Target, the YbjN domain-containing protein from Corynebacterium: MENDDIAEVTLERIEEILLTEGIECVQEGRVLRTGYSNSAIALTIDNDRLVCDSLWRGQVALSDGAGLMHALNQWNQNQIAPTLRFFEQEGSHLVVSAYRQANVSEGLSHDQLGAFVLSCLETIDAAFSYVEQQFPELVTWRYQS
Starting binder, a 63-residue minibinder: MRRYWANFFDFDEDFLRAFFRWILYMLLYLLNSGDDNDDASSDEVEELFEEMEELFEDVMRRR

Predicted structure:
């Protein structure tokens, strides 16, 4: 292994890091995807930015928008990352997103890239766990070992 | 620690459609915000849309 030199950030480097950590992922085109049993996660690179965006599996009733907004604003006020957001899915319900990004225009070392990517996954997991604590009734799937 | 597959077997079709559409919107936003004088062309927008639809269809085929 070479020294931990700064190099261009690519999805291929990210995929190698995730596979070495035993985290299954799939790269297709400009998107590298992975996930947990409660969320789908995508990583992509757009010029200068590495972006990690994700959706929580739960479905929030349209009538619960104010409560959801309050819970997400509370997270965002108290945590640097990820940013929690929500949107309306085709008039049927609200969906929660967790988002992080980093400027990578000057590249990152292997250790820097690994630290950022693994932190993205860990903090997204923490954020969606927080959402589930706020709305336990919306967790309608099974967690399996 | 919870472990998960990128194959998305347990996610229903509506969720997966929402996911890839959301990623598309995020990519479009990034494309337009990177240069104030250089909006994304209609070809670039169409290419992103087609790419995300292909990703969605690929995931659905693997289920």
């Amino acid at each position: 292994m070479e020294n931990d030199d700064i190099a261009e950030v690519t999805l291929e480097r990210i995929e190698e890091i995730l596979l070495t950590e035993g985290i299954e992922c799939v790269q297709e085109g400009r998107v590298l995807r992975t996930g947990y049993s409660n969320s789908a996660i995508a990583l992509t690179i757009d010029n200068d930015r590495l972006v990690c965006d994700s959706l929580w599996r739960g479905q929030v009733a349209l009538s619960d928008g104010a409560g959801l907004m309050h819970a997400l604003n509370q997270w965002n006020q108290n945590q640097i990352a990820p940013t929690l957001r929500f949107f309306e899915q085709e008039g049927s319900h609200l969906v929660v997103s967790a988002y992080r990004q980093a400027n990578v225009s000057e590249g990152l070392s292997h250790d820097q890239l690994g630290a950022f990517v693994l932190s993205c996954l860990e903090t997204i997991d923490a954020a969606f766990s927080y959402v589930e604590q706020q709305f336990p009734e919306l967790v309608t799937w099974r967690y399996q070992s | 620690m919870r472990r998960y597959w990128a194959n998305f077997f347990d996610f229903d079709e509506d969720f997966l459609r929402a996911f890839f559409r959301w990623i598309l919107y995020m990519l479009l936003y990034l494309l337009n915000s990177g240069d104030d004088n250089d909006d994304a062309s209609s070809d670039e927008v169409e290419e992103l849309f087609e790419e995300m639809e292909e990703l969605f269809e690929d995931v659905m085929r693997r289920r």

The site on the target is mostly a stretch of strands. Its middle is greasy, with Ala40, Ile41, Ala42, Val51 and Leu55, and Phe87 lies to one side. Charge surrounds that middle: arginines at 30, 33, 49 and 57, and acids at Glu24, Glu28 and Asp53. The starting binder met it with three helices. Helix 1 and the loop after it brought aromatic rings, helix 2 ran along the greasy middle, and helix 3 faced Arg30 and Glu28.

The structures and the verdicts on binding here all come from computation, not from experiment. Each variant was compared with the best design up to that point, called the parent.

The first variant changed tyrosine 4 to histidine, in the loop near the binder's start. The change seemed to do nothing for predicted binding, and the parent stayed. Tyr4 had rested against the target's Tyr36, while His4 was modelled against the target's Ser145 instead. One edge contact was traded for another, which may be why little changed.

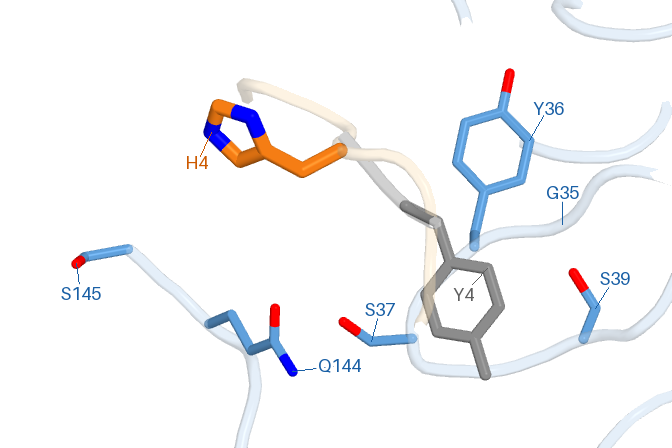
Tyrosine 4 to histidine, with the old side chain in gray, the new one in orange and target residues including Tyr36 and Ser145 in blue. Dashes in these pictures mark polar contacts in a single prediction; the text goes by what most predictions agree on, which may be fewer bonds.

Next came methionine 26 to tyrosine, in the middle of helix 2. It appeared detrimental to predicted binding, so the parent was kept. Met26 had lain against the target's Thr44 and Val51. Tyr26 kept Val51 and gained both packing and a hydrogen bond with the target's Tyr99, but it lost Thr44. Nearby, the binder's Trp22 lost its hydrogen bond to the target's Ser97. A rigid ring probably fits this spot less well than methionine's slim, flexible chain.

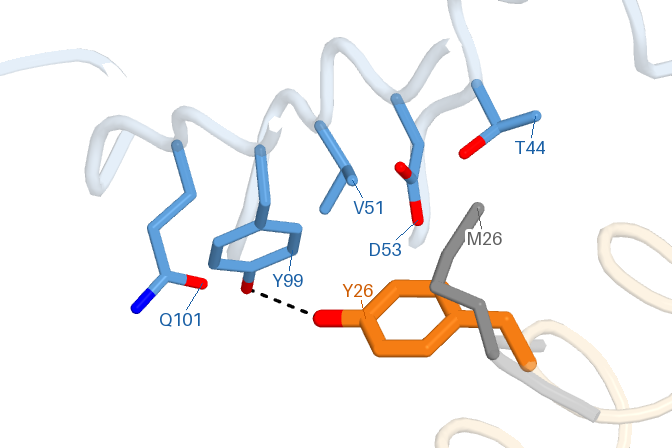
Methionine 26 to tyrosine, drawn with the target's Thr44, Val51, Asp53, Tyr99 and Gln101.

The third variant returned to the loop, with tyrosine 4 to phenylalanine. The verdict was unchanged predicted binding, and the parent stood. Without its hydroxyl, the ring made only glancing contact with the target's Glu24, Gly35 and Tyr36. Since neither phenylalanine nor histidine shifted the prediction, the exact ring at this position seems to matter little.

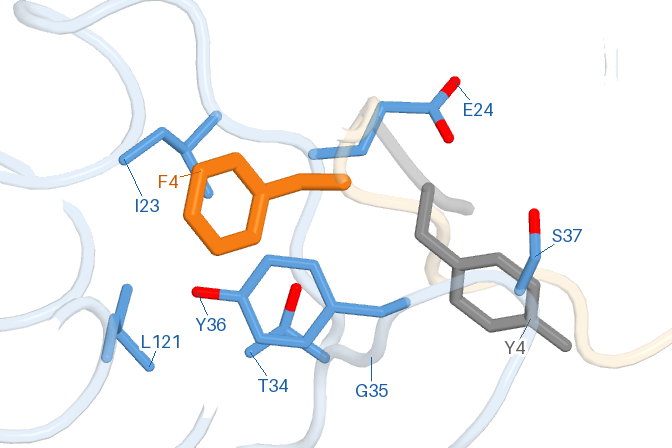
Tyrosine 4 to phenylalanine, drawn with target residues including Glu24, Gly35 and Tyr36.

Leucine 30 to methionine followed, toward the far end of helix 2. This change, too, seemed to do nothing in the prediction, and the parent was retained. Both side chains lay against the target's Asp46, Arg49 and Val51. The backbone hydrogen bond from residue 30 to Arg49 was no longer seen, without a visible cost. Leucine and methionine are similar in size and greasiness, which would explain the tie.

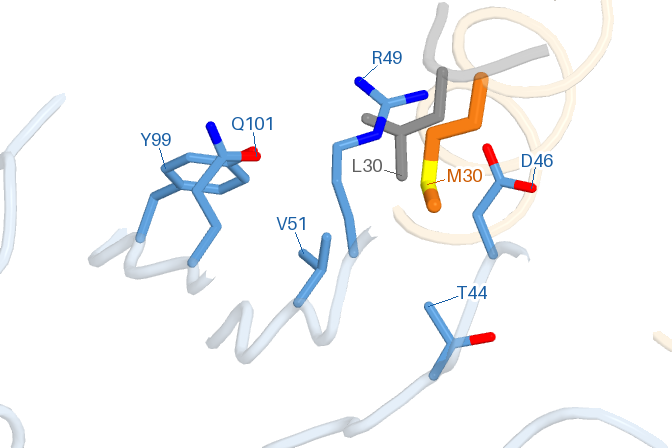
Leucine 30 to methionine, drawn with target residues including Asp46, Arg49 and Val51.

The next substitution was tryptophan 22 to histidine, in helix 2. It appeared beneficial to predicted binding, and the variant became the new parent. Trp22 had made hydrogen bonds to the target's Asp53 and Ser97 and had lain against Leu55, Phe87 and Ser97. His22 kept the bond to Asp53 and the packing on all three, and added packing on Asp53 itself. Histidine is a smaller and more polar ring, which may suit a spot where an acid and a serine sit beside greasy residues.

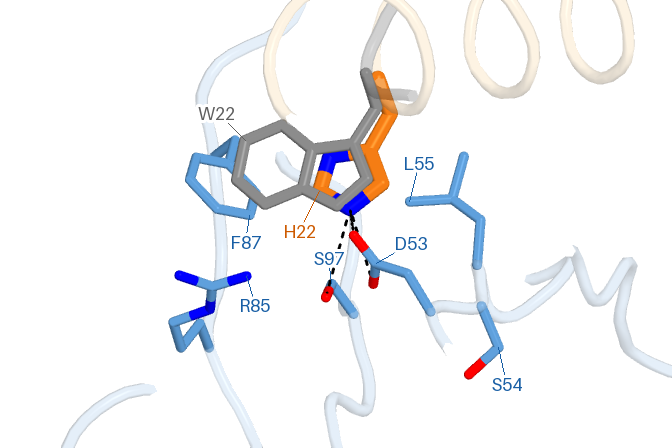
Tryptophan 22 to histidine, drawn with target residues including Asp53, Leu55, Phe87 and Ser97.

With His22 in place, leucine 48 was changed to isoleucine in helix 3. The verdict was unchanged predicted binding, so the parent held. Either side chain rested against the target's Arg30. A few contacts moved elsewhere, including a new salt bridge from the binder's Arg2 to the target's Asp125. The two residues are equally greasy and the same size, so a tie is unsurprising.

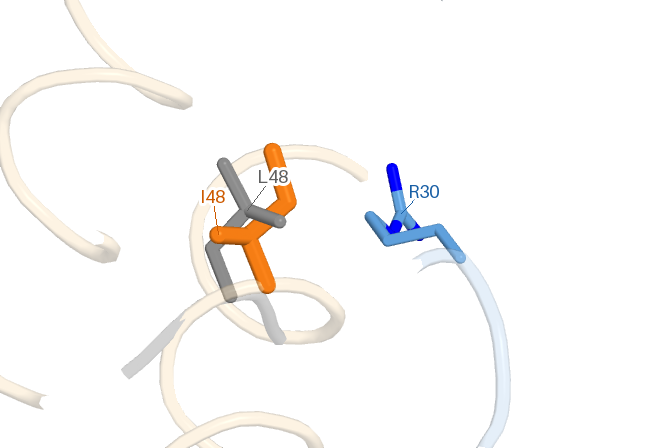
Leucine 48 to isoleucine, drawn with the target's Arg30.

Position 22 was then revisited, with histidine 22 to arginine. The change seemed to hurt predicted binding, and His22 stayed in the parent. Arg22 formed a salt bridge with the target's Asp53 and still lay against Leu55 and Phe87, but it lost Ser97. It also brought its positive charge close to the target's Arg85, and that repulsion may have offset the gain at Asp53.

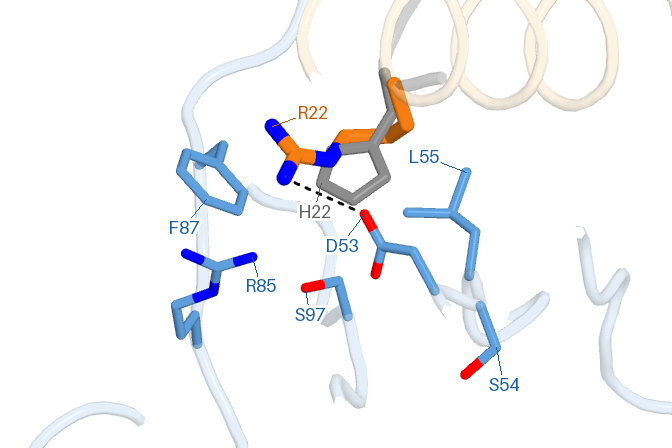
Histidine 22 to arginine, drawn with target residues including Asp53, Arg85 and Phe87.

Another substitution at the same position was histidine 22 to asparagine. It appeared detrimental to predicted binding, and again the parent was kept. Asn22 held the hydrogen bond to the target's Asp53, but of the old packing only Phe87 remained. Asparagine is polar but has no ring, so it probably offers too little surface to the greasy residues here.

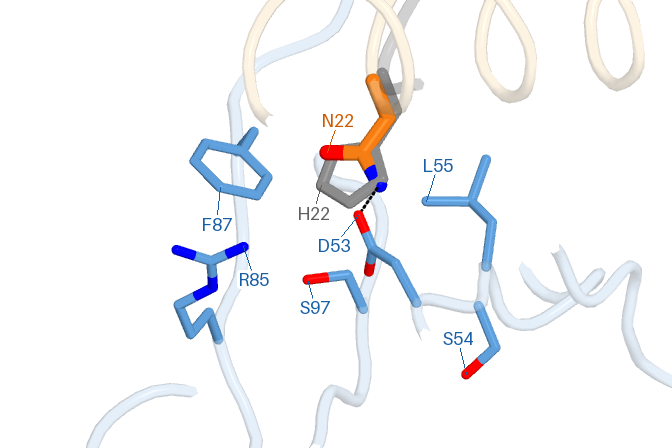
Histidine 22 to asparagine, drawn with target residues including Asp53, Leu55 and Phe87.

Position 4 came up once more, as tyrosine 4 to serine, now alongside His22. The verdict was improved predicted binding, and this variant became the parent. Tyr4 had lain against the target's Ser37, whereas Ser4 made no lasting contact at all. The modelled pose also shifted: the binder's Trp5 gained the target's Arg33 and Ala40, while Phe8 left Arg33, Thr34 and Ala40 for Glu24. A small polar residue may suit this loop better than a large ring that was doing little, though the shift makes the cause uncertain.

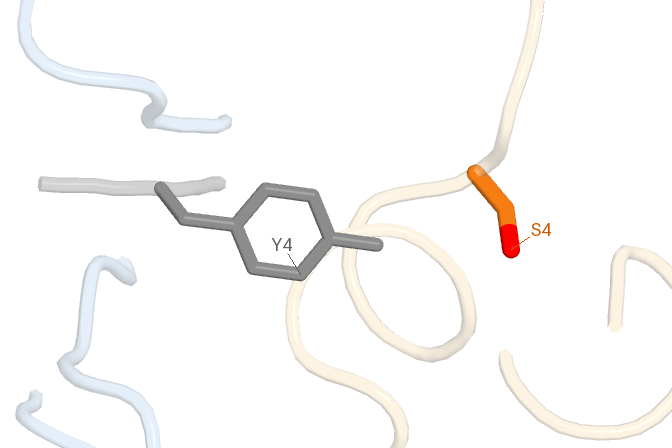
Tyrosine 4 to serine, with the old binder laid onto the new pose and no target residue close enough to be drawn.

Phenylalanine 11 to arginine came next, in the loop between helices 1 and 2. The change seemed to hurt predicted binding badly, and the parent remained. Phe11 had rested against the target's Ser39 and Ala40; Arg11 held neither, and the pose moved. The binder's Trp5 also left Val26, Arg33 and Ala40. Putting a charged chain in place of a greasy ring probably cost the loop its grip.

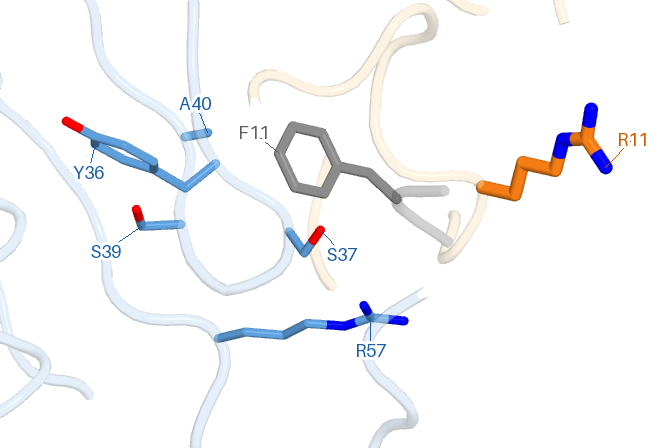
Phenylalanine 11 to arginine, drawn with target residues including Ser39, Ala40 and Arg57.

In helix 1, alanine 6 was replaced by glycine. This appeared strongly detrimental to predicted binding, and the parent was unchanged. Neither residue had a steady contact with the target, so direct contacts don't explain the size of the drop. Trp5 next door did lose the target's Thr34 and Ala40. Glycine tends to loosen helices, and a less firmly held helix 1 is one possible reason.

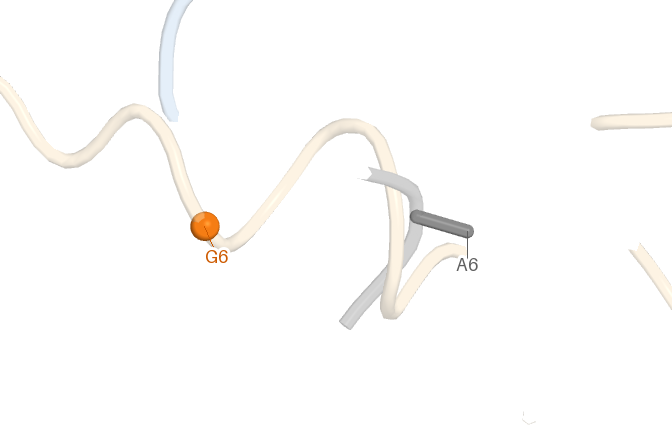
Alanine 6 to glycine, with the old binder laid onto the new pose and no target residue close enough to be drawn.

Phenylalanine 20 to glutamine was tried in helix 2. The verdict was sharply reduced predicted binding, and the parent was kept. Phe20 had lain against the target's Arg33, and Gln20 made a hydrogen bond to that same arginine. The partner was kept, so the contact list alone doesn't account for the loss. Giving up a broad greasy ring for a polar chain is the likeliest culprit.

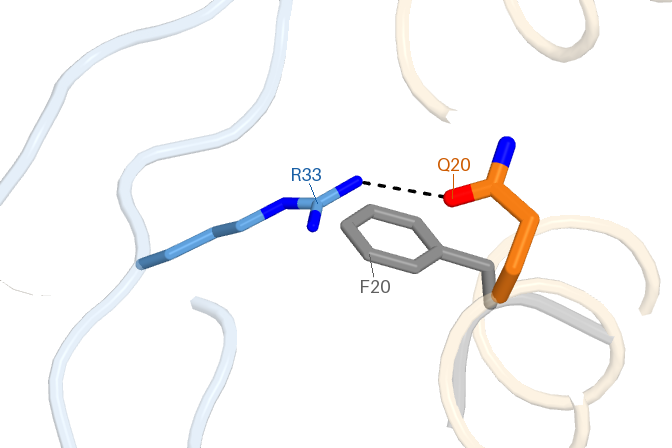
Phenylalanine 20 to glutamine, drawn with the target's Arg33.

Methionine 26 was then changed to leucine. The change seemed to hurt predicted binding, and methionine stayed. Leu26 kept the target's Val51 and Asp53 but lost Thr44, as tyrosine had earlier. The pose shifted as well, and Trp5 lost Val26, Arg33 and Ala40. Leucine is greasy too, but shorter and branched, so methionine's reach may be what counts here.

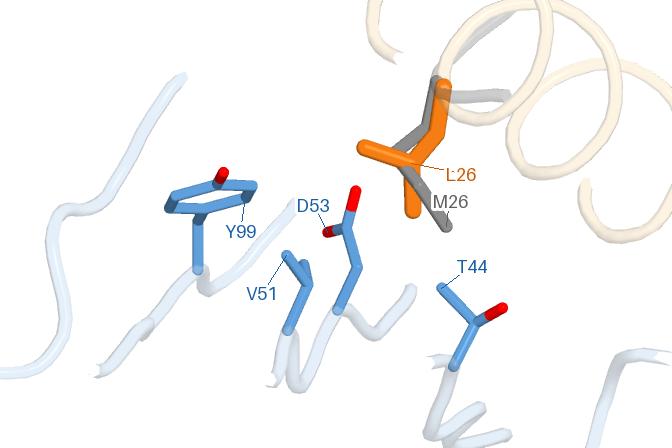
Methionine 26 to leucine, drawn with the target's Thr44, Val51, Asp53 and Tyr99.

In helix 3, valine 59 was swapped for aspartate. This appeared detrimental to predicted binding, so the parent stood. Val59 had only brushed the target's Glu28 and Arg33, and Asp59 formed a salt bridge with Arg33. Elsewhere, the binder's Glu51 lost its packing against Arg30. The new negative charge also sat near Glu28, another acid, which may have cancelled the benefit.

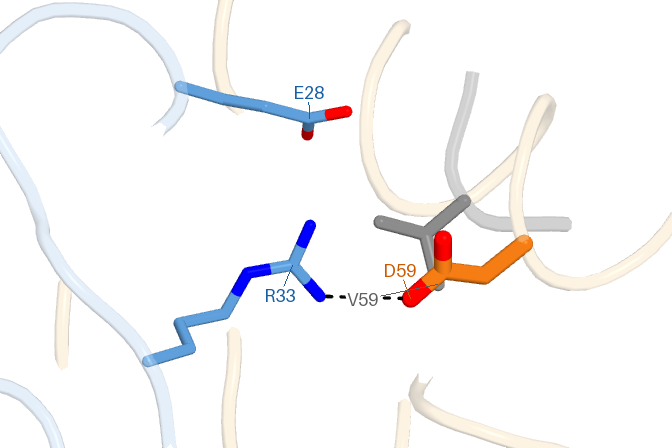
Valine 59 to aspartate, drawn with the target's Glu28 and Arg33.

Phenylalanine 19 to valine tested the middle of helix 2. The verdict was greatly reduced predicted binding, and the parent was retained. Phe19 had covered the target's Ala40, Ile41, Ala42 and Leu55, while Val19 reached only Ala40 and Leu55. The pose shifted too. Valine is greasy but much smaller, and probably leaves part of this patch uncovered.

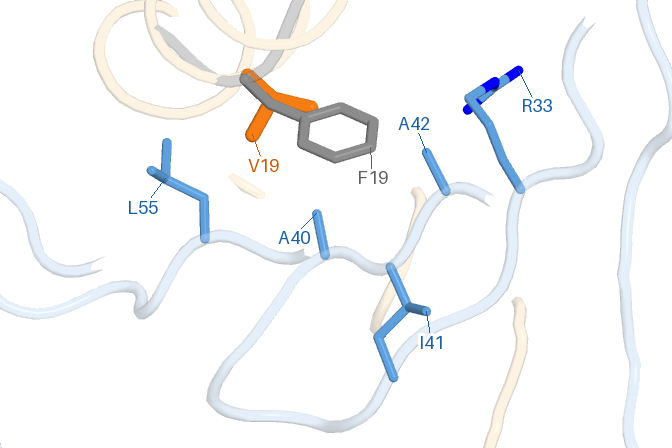
Phenylalanine 19 to valine, drawn with target residues including Ala40, Ile41, Ala42 and Leu55.

Phenylalanine 9 to alanine went into helix 1. The change seemed to hurt predicted binding, leaving the parent in place. Phe9 had rested against the target's Glu24, Thr34, Gly35 and Tyr36, and Ala9 held none of them. In the shifted pose, Trp5 lost Val26, Arg33 and Ala40. Alanine is probably just too small to reach the surface.

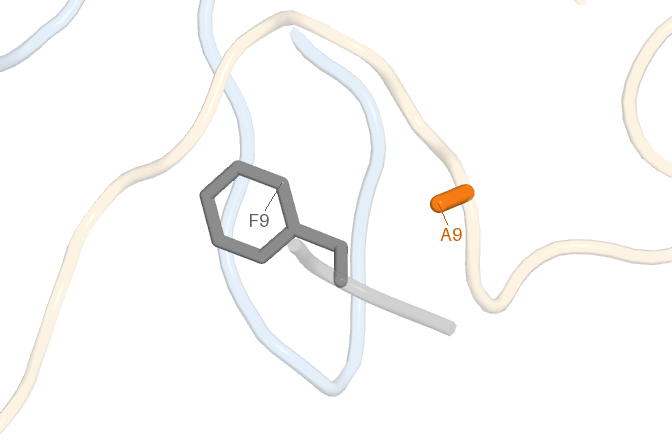
Phenylalanine 9 to alanine, with the old binder laid onto the new pose and no target residue close enough to be drawn.

Its neighbor was also changed, phenylalanine 8 to asparagine. It appeared detrimental to predicted binding, and the parent was kept. Phe8 had lain against the target's Glu24, a contact Asn8 did not keep. Phe9 lost Glu24 too, and Trp5 lost Val26 and Ala40. A short polar chain likely can't replace the ring's bulk.

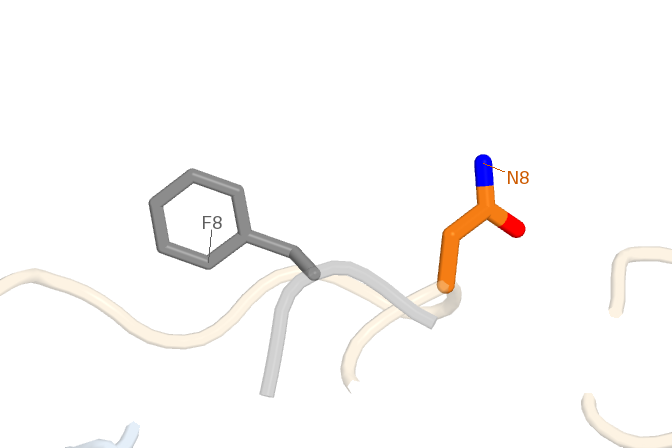
Phenylalanine 8 to asparagine, with the old binder laid onto the new pose and no target residue close enough to be drawn.

The best design overall was therefore the parent carrying tryptophan 22 to histidine and tyrosine 4 to serine, predicted to bind far better than the start: MRRSWANFFDFDEDFLRAFFRHILYMLLYLLNSGDDNDDASSDEVEELFEEMEELFEDVMRRR

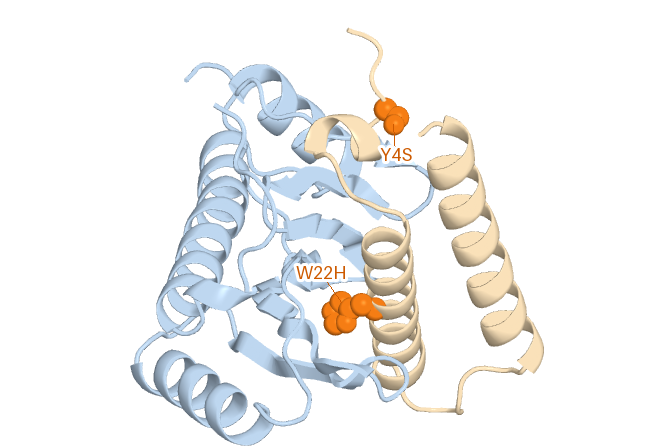
The whole final complex, with the target in pale blue, the binder in pale orange and the side chains that differ from the start as orange spheres.

What this target wants, as far as the predictions show, is a greasy, ring-rich binder with polar groups in a few chosen places. Phe19 covers the greasy middle, and the predictions favor keeping its full size. Phe8, Phe9, Phe11 and Phe20 also favor staying aromatic, since each polar, charged or very small replacement tried there lost ground. Trp5 was never varied, but it often lost contacts in the weaker variants.

Position 22 favors a ring that can also hydrogen-bond to Asp53. Histidine did better than tryptophan, arginine or asparagine. Position 26 favors methionine over leucine or tyrosine. Positions 30 and 48 seem to need only a greasy side chain of similar size, as their one tested swap each made no difference. Position 4 favors serine, though the pose moved with it and the other residues there were tried before His22 arrived.

The predictions also advise against glycine at position 6 in helix 1, and against counting on a new salt bridge to pay for itself. Both arginine 22 and aspartate 59 gained one and still fell behind, each with a like charge on the target nearby.